Researcher: The surface this minibinder covers on its target, a bacterial S23 ribosomal protein, is mostly helical, with leucines and aromatic rings lying among charged and polar side chains.

The target sequence is MFDFEKLEVYQEMRGVNLKVLKHLFTHKALDPYIQDQFKRASLSALLNLAEGTGRMTSPDKKKFYITARSSVFECVAILQIMHDTNVIEKSLYDELYSGFEKISRMLLGMIRSME

The 74-residue starting binder is DQDRENMLLEIAGFFEDYYDLAYKKHPKEKKLLKKLKKLIKKFKKATLRGASEDEIESIMSQIFDTIFEIINSN

In silico complex, binder last:
Amino acid sequence: MFDFEKLEVYQEMRGVNLKVLKHLFTHKALDPYIQDQFKRASLSALLNLAEGTGRMTSPDKKKFYITARSSVFECVAILQIMHDTNVIEKSLYDELYSGFEKISRMLLGMIRSME
Amino acid sequence: DQDRENMLLEIAGFFEDYYDLAYKKHPKEKKLLKKLKKLIKKFKKATLRGASEDEIESIMSQIFDTIFEIINSN
């Protein structure tokens, strides 16, 4: 059975990423470096979540979930740069930051369940 | 393997949401929108075939590149 917890963390990732992309579609293009970093971090978080769900052993799953969580931290770093360079309003920044923080806590719980 | 496939298919749904948003905001980018739709289909087919992590990553990267190309087209 597909684990409800894995789906829940995915749905949070989906929600936050859609809000970031909606912002980018509405505003002028970000610096190419920032766009590339967001692509790489988002891709890594999603892919490692998916690969971890498919692994058979807890040590393998844990490794992928740790990488996914590290990629979420990269997304937060990018969000902070967007805020510091005035390309995102404070209210949207706070909302997205809170969303990424929730995702990080959910991944941490998944990782610790395998210790 | 079923859990991996299920999660990747959920991610395909995420890419379809990207397509809907891109179409709504940049309807004039017909060529890039068609490319994005084809890449999402390719991603789904590769997922169902059990494609490697490397092949999946490559298709996902092309999807993101196309999305950003649409964003940057204006």
């Amino acid at each position: 059975m597909f684990d409800f917890e894995k789906l829940e963390v995915y749905q949070e990732m989906r929600g936050v990423n859609l809000k970031v992309l909606k912002h980018l579609f509405t505003h002028k293009a970000l610096d190419p470096y920032i766009q590339d970093q967001f692509k790489r971090a988002s891709l890594s978080a999603l892919l490692n979540l998916a690969e971890g769900t498919g692994r058979m052993t807890s040590p393998d799953k844990k490794k992928f979930y740790i990488t996914a969580r590290s990629s979420v931290f990269e997304c937060v770093a990018i969000l902070q740069i967007m805020h510091d360079t005035n390309v995102i309003e404070k209210s949207l920044y706070d909302e997205l930051y809170s969303g990424f923080e929730k995702i990080s806590r959910m991944l941490l719980g998944m990782i610790r369940s395998m210790e | 393997d079923q859990d991996r496939e299920n999660m990747l298919l959920e991610i395909a749904g995420f890419f379809e949401d990207y397509y809907d948003l891109a179409y709504k905001k940049h309807p004039k980018e017909k060529k890039l929108l068609k490319k994005l739709k084809k890449l999402i289909k390719k991603f789904k087919k590769a997922t169902l075939r059990g494609a490697s992590e490397d092949e999946i990553e490559s298709i996902m990267s092309q999807i993101f590149d196309t999305i950003f190309e649409i964003i940057n087209s204006n």

How do they meet?

Modeller: The binder lays its first and third helices across that surface. All the structures and binding changes here are computed predictions, not experimental observations. Each mutant is compared with the reference, meaning the best design up to that point.

Researcher: Binder Arg4, in helix 1, rests against target Glu51 and forms a salt bridge with it. If the reference acquires Arg4→Glu, which way does binding move?

Modeller: Sharply downward, by prediction, so Arg4 stays. The mutant has no reliable bound structure, but reversing the charge probably turns an attraction to Glu51 into a repulsion.

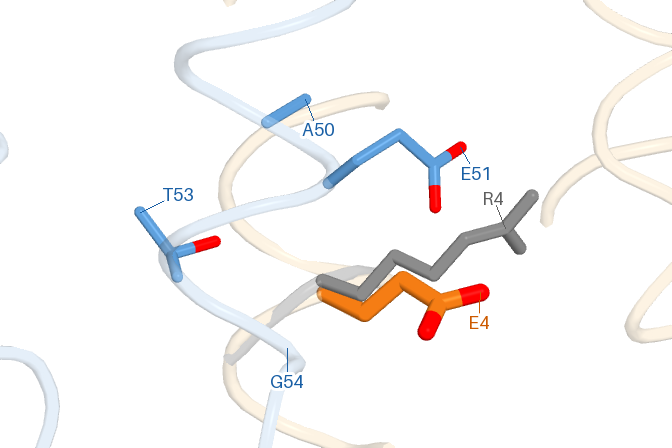
Arg4→Glu laid onto the earlier design's pose, with the old side chain gray, the new one orange and target Ala50, Glu51, Thr53 and Gly54 blue. These views use one predicted model apiece and draw its polar contacts as dashes; some don't hold up in repeat predictions, and the text doesn't count them.

Researcher: In helix 3, binder Phe68 touches target Leu21, Leu24, Gln35 and Lys39. What happens with Phe68→Thr?

Modeller: Predicted binding decreases, and the change is dropped. The mutant's placement is uncertain, though a small polar threonine seems unlikely to cover the nonpolar surface that the ring does.

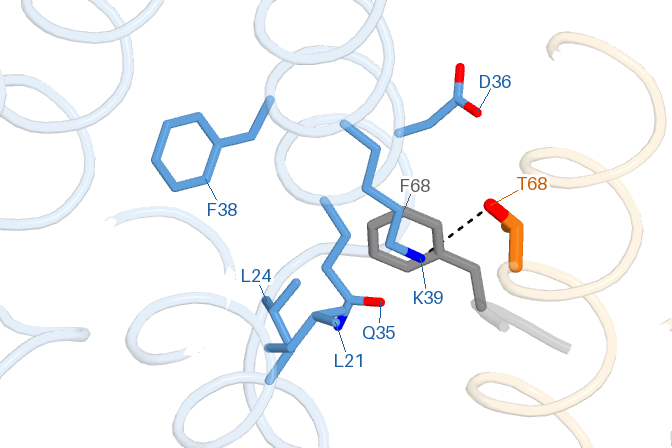
Phe68→Thr, with target Leu21, Leu24, Gln35, Phe38 and Lys39.

Researcher: A turn further on, binder Ile71 sits against target Leu24 and Phe25. What consequence does Ile71→Leu have?

Modeller: Binding is expected to weaken, so isoleucine remains. There are no dependable new contacts to examine. The two side chains are equally large and similarly hydrophobic but branch differently, which suggests that shape matters here.

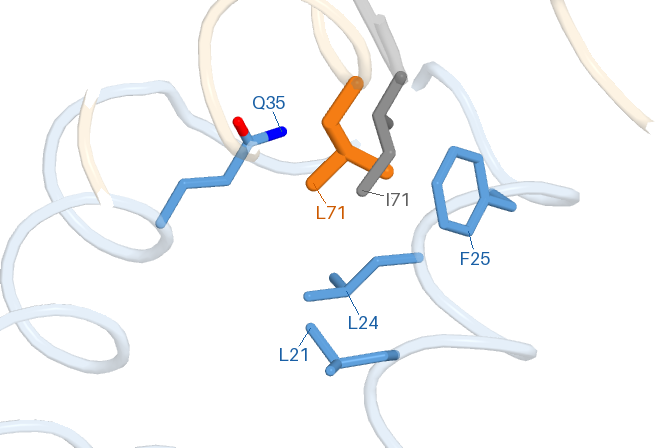
Ile71→Leu, with target Leu21, Leu24, Phe25 and Gln35.

Researcher: Binder Phe64, in helix 3, lies on target Lys39, Ser42 and Leu43. Would you agree that Phe64→Tyr makes a better binder?

Modeller: Yes, it is predicted to bind better, and it becomes the reference. Tyr64 keeps those neighbours and adds a hydrogen bond to target Ser42. That bond, gained without giving up the ring, probably outweighs the losses elsewhere: binder Tyr18 leaves target Leu18, and binder Ile67 leaves target Phe25.

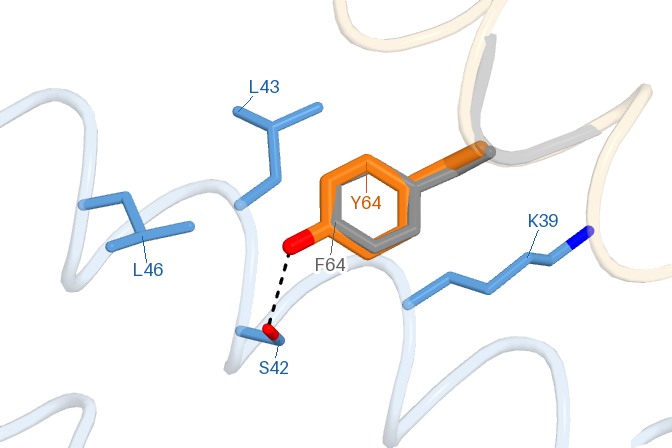
Phe64→Tyr, with target Lys39, Ser42, Leu43 and Leu46.

Researcher: With Tyr64 in place, binder Phe68 still meets target Leu21, Leu24, Gln35 and Lys39. Where would Phe68→Met take binding?

Modeller: Far downward, according to the prediction, and the reference holds. No trustworthy arrangement emerges. Methionine is hydrophobic, but a flexible chain may be a poor substitute for a broad, rigid ring.

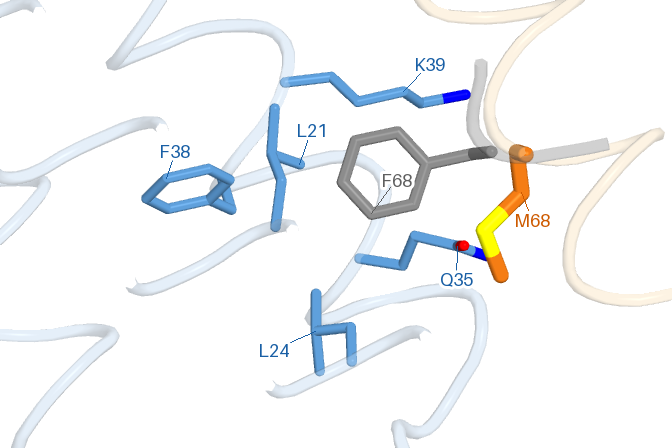
Phe68→Met laid onto the earlier design's pose, with target Leu21, Leu24, Gln35, Phe38 and Lys39.

Researcher: Binder Leu8, in helix 1, touches target Ala50. Suppose the change is Leu8→Phe. What happens?

Modeller: Computed binding falls steeply, so Leu8 is kept. The mutant cannot be placed with confidence. Alanine's short side chain lets helices approach closely, and there may be no room for a ring.

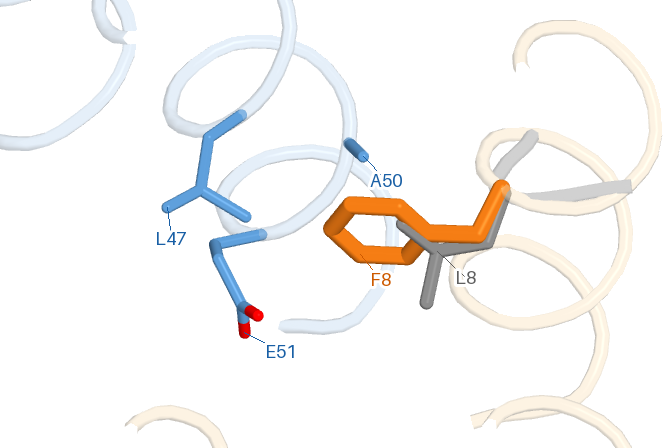
Leu8→Phe laid onto the earlier design's pose, with target Leu47, Ala50 and Glu51.

Researcher: Binder Asp3, early in helix 1, contacts target Thr53 and hydrogen-bonds to it through its own backbone. What is the effect of Asp3→Glu?

Modeller: Modelled binding becomes weaker, and Asp3 stays. The longer glutamate still touches Thr53 and forms salt bridges with target Lys6 and Lys61, but the backbone hydrogen bond is gone. Salt bridges exposed to water often contribute little, so they may not repay that loss.

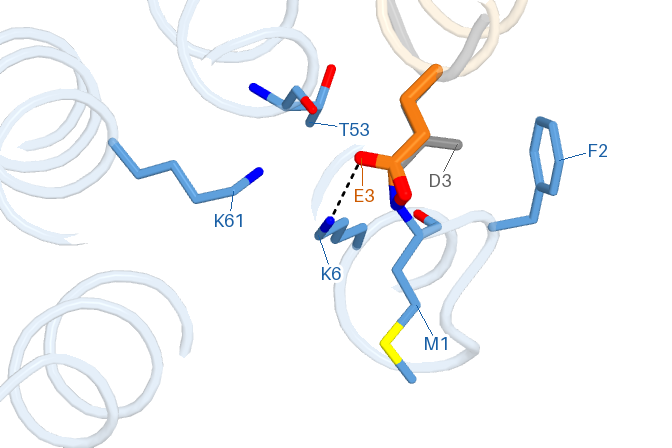
Asp3→Glu, with target Lys6, Thr53 and Lys61.

Researcher: Back to binder Arg4 and its salt bridge with target Glu51. The claim is that Arg4→Tyr improves on the reference. Do you agree?

Modeller: No, it is predicted to bind far worse and is set aside. Its bound position is unresolved. Since neutral tyrosine and acidic glutamate both fare badly, losing the positive partner for Glu51 is the likely common cause.

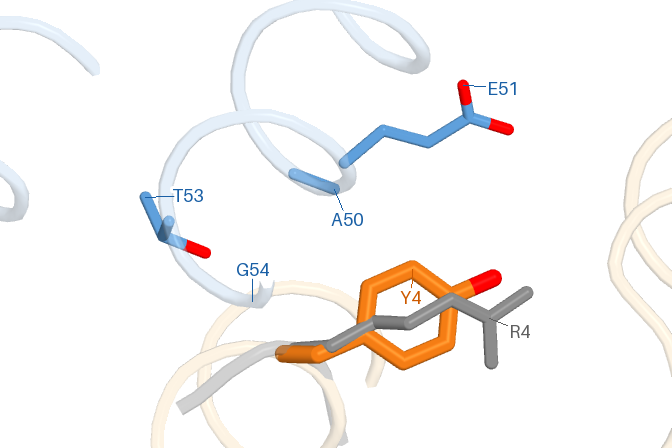
Arg4→Tyr, with target Ala50, Glu51, Thr53 and Gly54.

Researcher: Binder Asp1, in the loop before helix 1, only grazes target Gly54. In which direction would Asp1→Asn move binding?

Modeller: Strongly upward in the prediction, making this the new reference. Asn1 settles against Gly54 and hydrogen-bonds to its backbone, while binder Met7 loses touch with target Leu49, and binder Phe68 with target Leu21. Unlike a charged aspartate, the neutral amide can donate a hydrogen bond as well as accept one, which may suit this target loop.

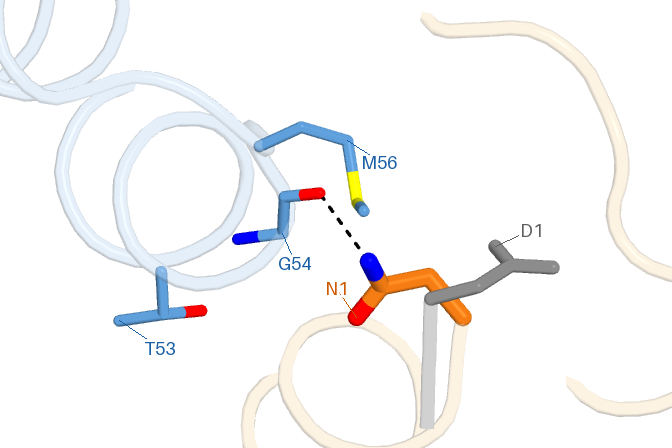
Asp1→Asn, with target Thr53, Gly54 and Met56.

Researcher: Near the end of helix 3, binder Asn72 hydrogen-bonds to target Gln35. What happens on introducing Asn72→Ala?

Modeller: Predicted binding drops a long way, so Asn72 is retained. The mutant's contacts are uncertain, but a methyl group cannot make that hydrogen bond, which may help secure this end of the helix.

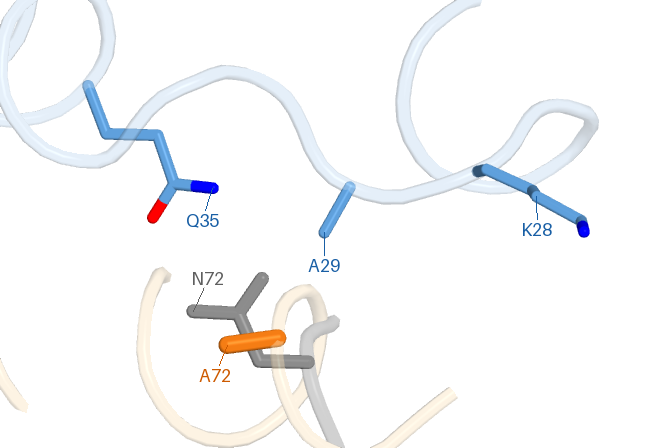
Asn72→Ala, with target Lys28, Ala29 and Gln35.

Researcher: In the present reference, binder Phe68 lies against target Leu24, Gln35 and Phe38. What does Phe68→Met do in this background?

Modeller: Binding is computed to be weaker, and the ring stays. Met68 reaches Leu24 and Gln35 but not Phe38. Binder Met7 regains target Leu49, but binder Asp17 loses its packing with target Leu18. Hydrogen bonds also disappear between binder Tyr64 and target Ser42, and between the backbone of binder Ile11 and target Tyr10. The ring may therefore help seat the whole binder.

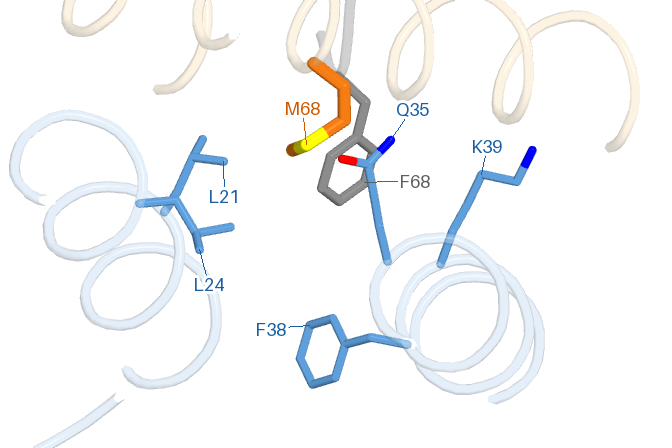
Phe68→Met, with target Leu21, Leu24, Gln35, Phe38 and Lys39.

Researcher: Binder Lys25, at the end of helix 1, leans on target Phe25. Is it fair to call Lys25→Leu an improvement?

Modeller: No, the prediction is far worse binding, and the reference is unchanged. Without a credible bound structure, the contacts do not explain why. Leucine might seem a natural partner for a ring, but it lacks lysine's reach and charge.

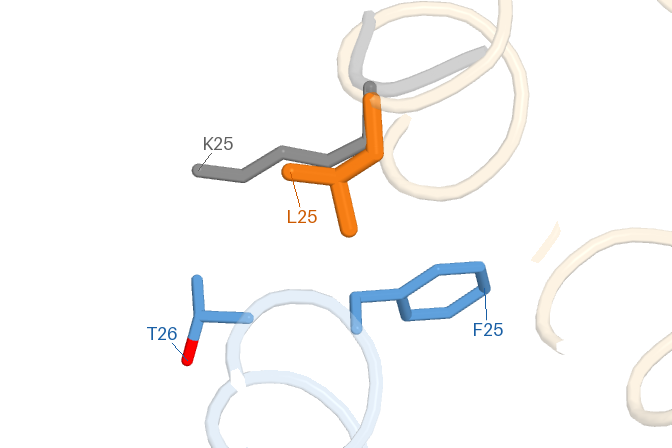
Lys25→Leu laid onto the earlier design's pose, with target Phe25 and Thr26.

Researcher: Binder Ile71 still contacts target Leu24 and Phe25. If the reference takes on Ile71→Lys, where does binding go?

Modeller: Steeply downward, as modelled, so Ile71 remains. Lysine keeps both neighbours, reaches target Gln35 and hydrogen-bonds to the backbone of target His27, while binder Phe68 trades target Phe38 for Leu21. Holding a charge against a nonpolar patch probably costs more than those contacts return. Together with the leucine result, this suggests that both shape and hydrophobicity count.

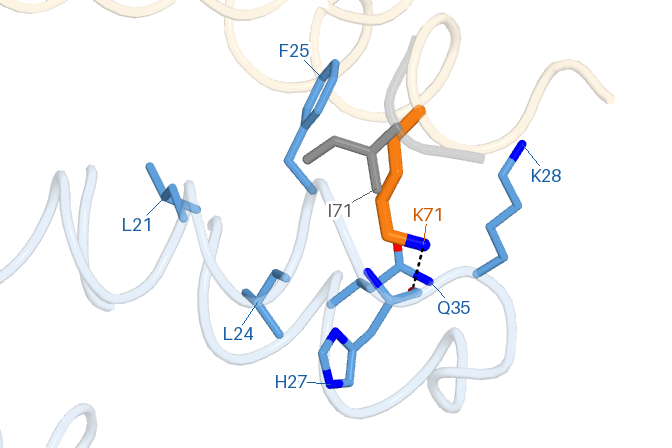
Ile71→Lys, with target Leu24, Phe25, His27 and Gln35.

Researcher: Binder Tyr18, in helix 1, rests on target Leu18 and Leu21. What happens with Tyr18→Val?

Modeller: Predicted binding increases greatly, and this mutant takes over as the reference. Val18 touches target Leu21 and Phe25. Binder Ile70 now meets Phe25 too, and binder His26 hydrogen-bonds to its backbone. Further away, binder Met7 picks up target Leu49, and the backbone of binder Ile11 loses its bond to target Tyr10. The smaller side chain plausibly lets the binder close around Phe25.

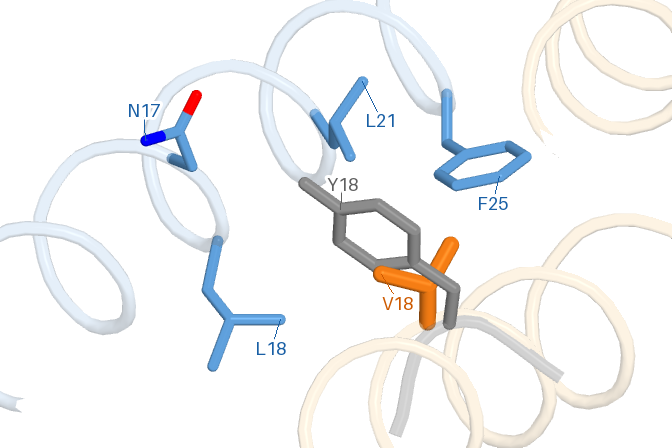
Tyr18→Val, with target Asn17, Leu18, Leu21 and Phe25.

Researcher: One turn along, binder Leu21 touches target Lys22 and Phe25. What follows from Leu21→Met?

Modeller: Binding is expected to become much weaker, so leucine is kept. The mutant's position is too uncertain to interpret, though a compact, branched side chain may fit beside Phe25 better than a flexible one.

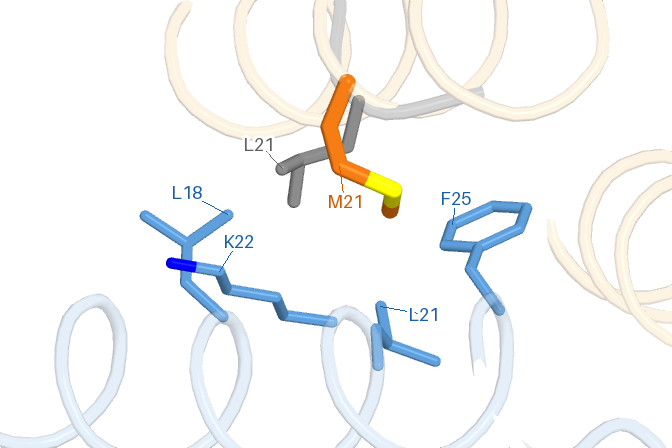
Leu21→Met laid onto the earlier design's pose, with target Leu18, Leu21, Lys22 and Phe25.

Researcher: Binder Glu10, in helix 1, lies against target Leu7 and Tyr10, and its backbone hydrogen-bonds to that tyrosine. Agree or disagree: Glu10→Tyr beats the reference?

Modeller: Agree, it is predicted to bind better, and it is carried forward. The new tyrosine keeps the same contacts, while binder Phe14 gains packing and a backbone hydrogen bond with target Tyr10. An aromatic ring probably suits these largely nonpolar neighbours better than a carboxylate does.

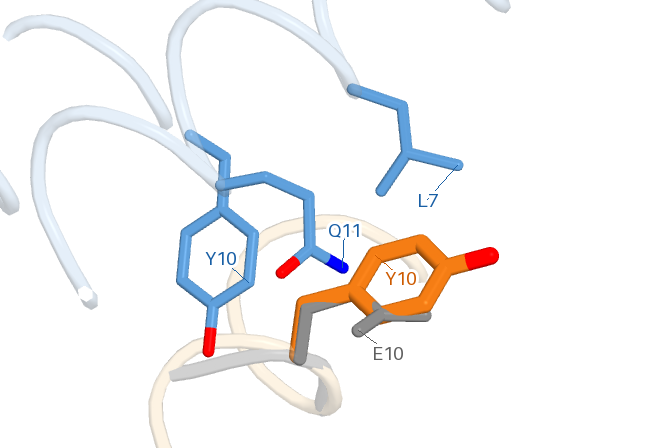
Binder Glu10→Tyr, with target Leu7, Tyr10 and Gln11.

Researcher: Binder Met7, also in helix 1, sits among target Lys6, Tyr10, Leu49, Ala50 and Thr53. Which way would Met7→Trp shift binding?

Modeller: Far downward, by computation, so Met7 stays. Tryptophan gains target Leu7 but loses Leu49. Binder Asp3 loses its backbone bond to target Thr53, and binder Phe14 loses both its packing and its bond with target Tyr10. The bulky indole seems to push nearby parts of the helix out of position.

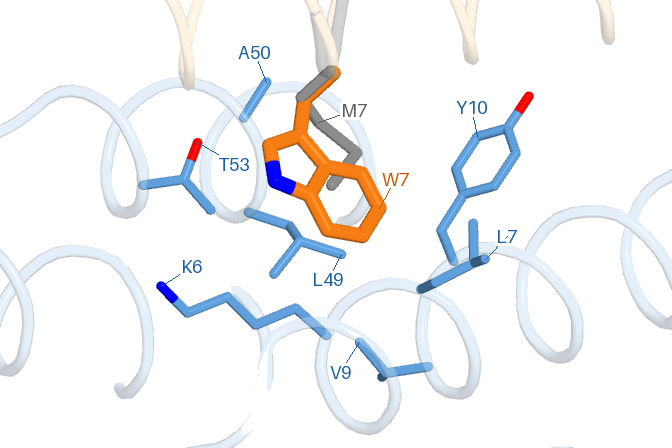
Met7→Trp, with target Lys6, Leu7, Tyr10, Leu49, Ala50 and Thr53.

Researcher: Binder Ile70, in helix 3, touches target Phe25. What happens to binding with Ile70→Val?

Modeller: It is predicted to stay about level, and the reference keeps Ile70. Valine still reaches Phe25, although binder Phe68 loses contact with target Phe38. Isoleucine's extra carbon apparently adds little here.

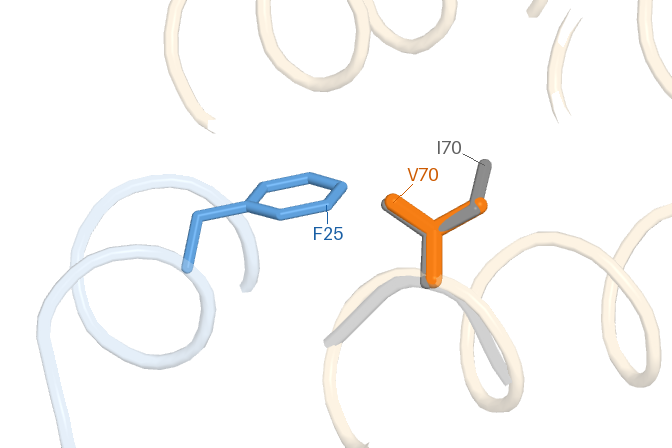
Ile70→Val, with target Phe25.

Researcher: Which design ranks highest overall?

Modeller: The one combining Asp1→Asn, Glu10→Tyr, Tyr18→Val and Phe64→Tyr. It is predicted to bind far better than the starting design, and its interface is modelled with confidence.

Its sequence is NQDRENMLLYIAGFFEDVYDLAYKKHPKEKKLLKKLKKLIKKFKKATLRGASEDEIESIMSQIYDTIFEIINSN

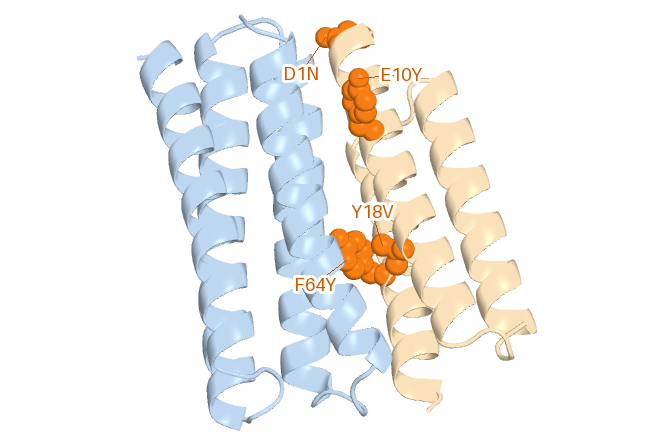
The whole final complex, with the target pale blue, the binder pale orange and the side chains that differ from the start as orange spheres.

Researcher: So what does this target want from a binder?

Modeller: The predictions favor closely fitted nonpolar packing, secured by polar contacts at both ends. At one end, they prefer a neutral amide at binder position 1 for the backbone of target Gly54, the short Asp3 beside target Thr53, and the positive Arg4 opposite target Glu51. At the other, they favor binder Asn72 bonding to target Gln35.

In between, aromatic rings are favored at binder position 10, against target Leu7 and Tyr10, at 68, against target Leu24 and Phe38, and at 64, where a hydroxyl can reach target Ser42. Around target Phe25, the preferred binder residues are the branched, nonpolar Val18, Leu21 and Ile71, along with the long Lys25. Position 70 accepts isoleucine or valine.

The predictions argue against large rings at binder positions 7, 8 and 18, removing the charge at 4 or 25, and adding one at 71. Even conservative changes at 3, 21 and 71 reduce modelled binding, and a side chain that gains contacts of its own can still leave the design worse off.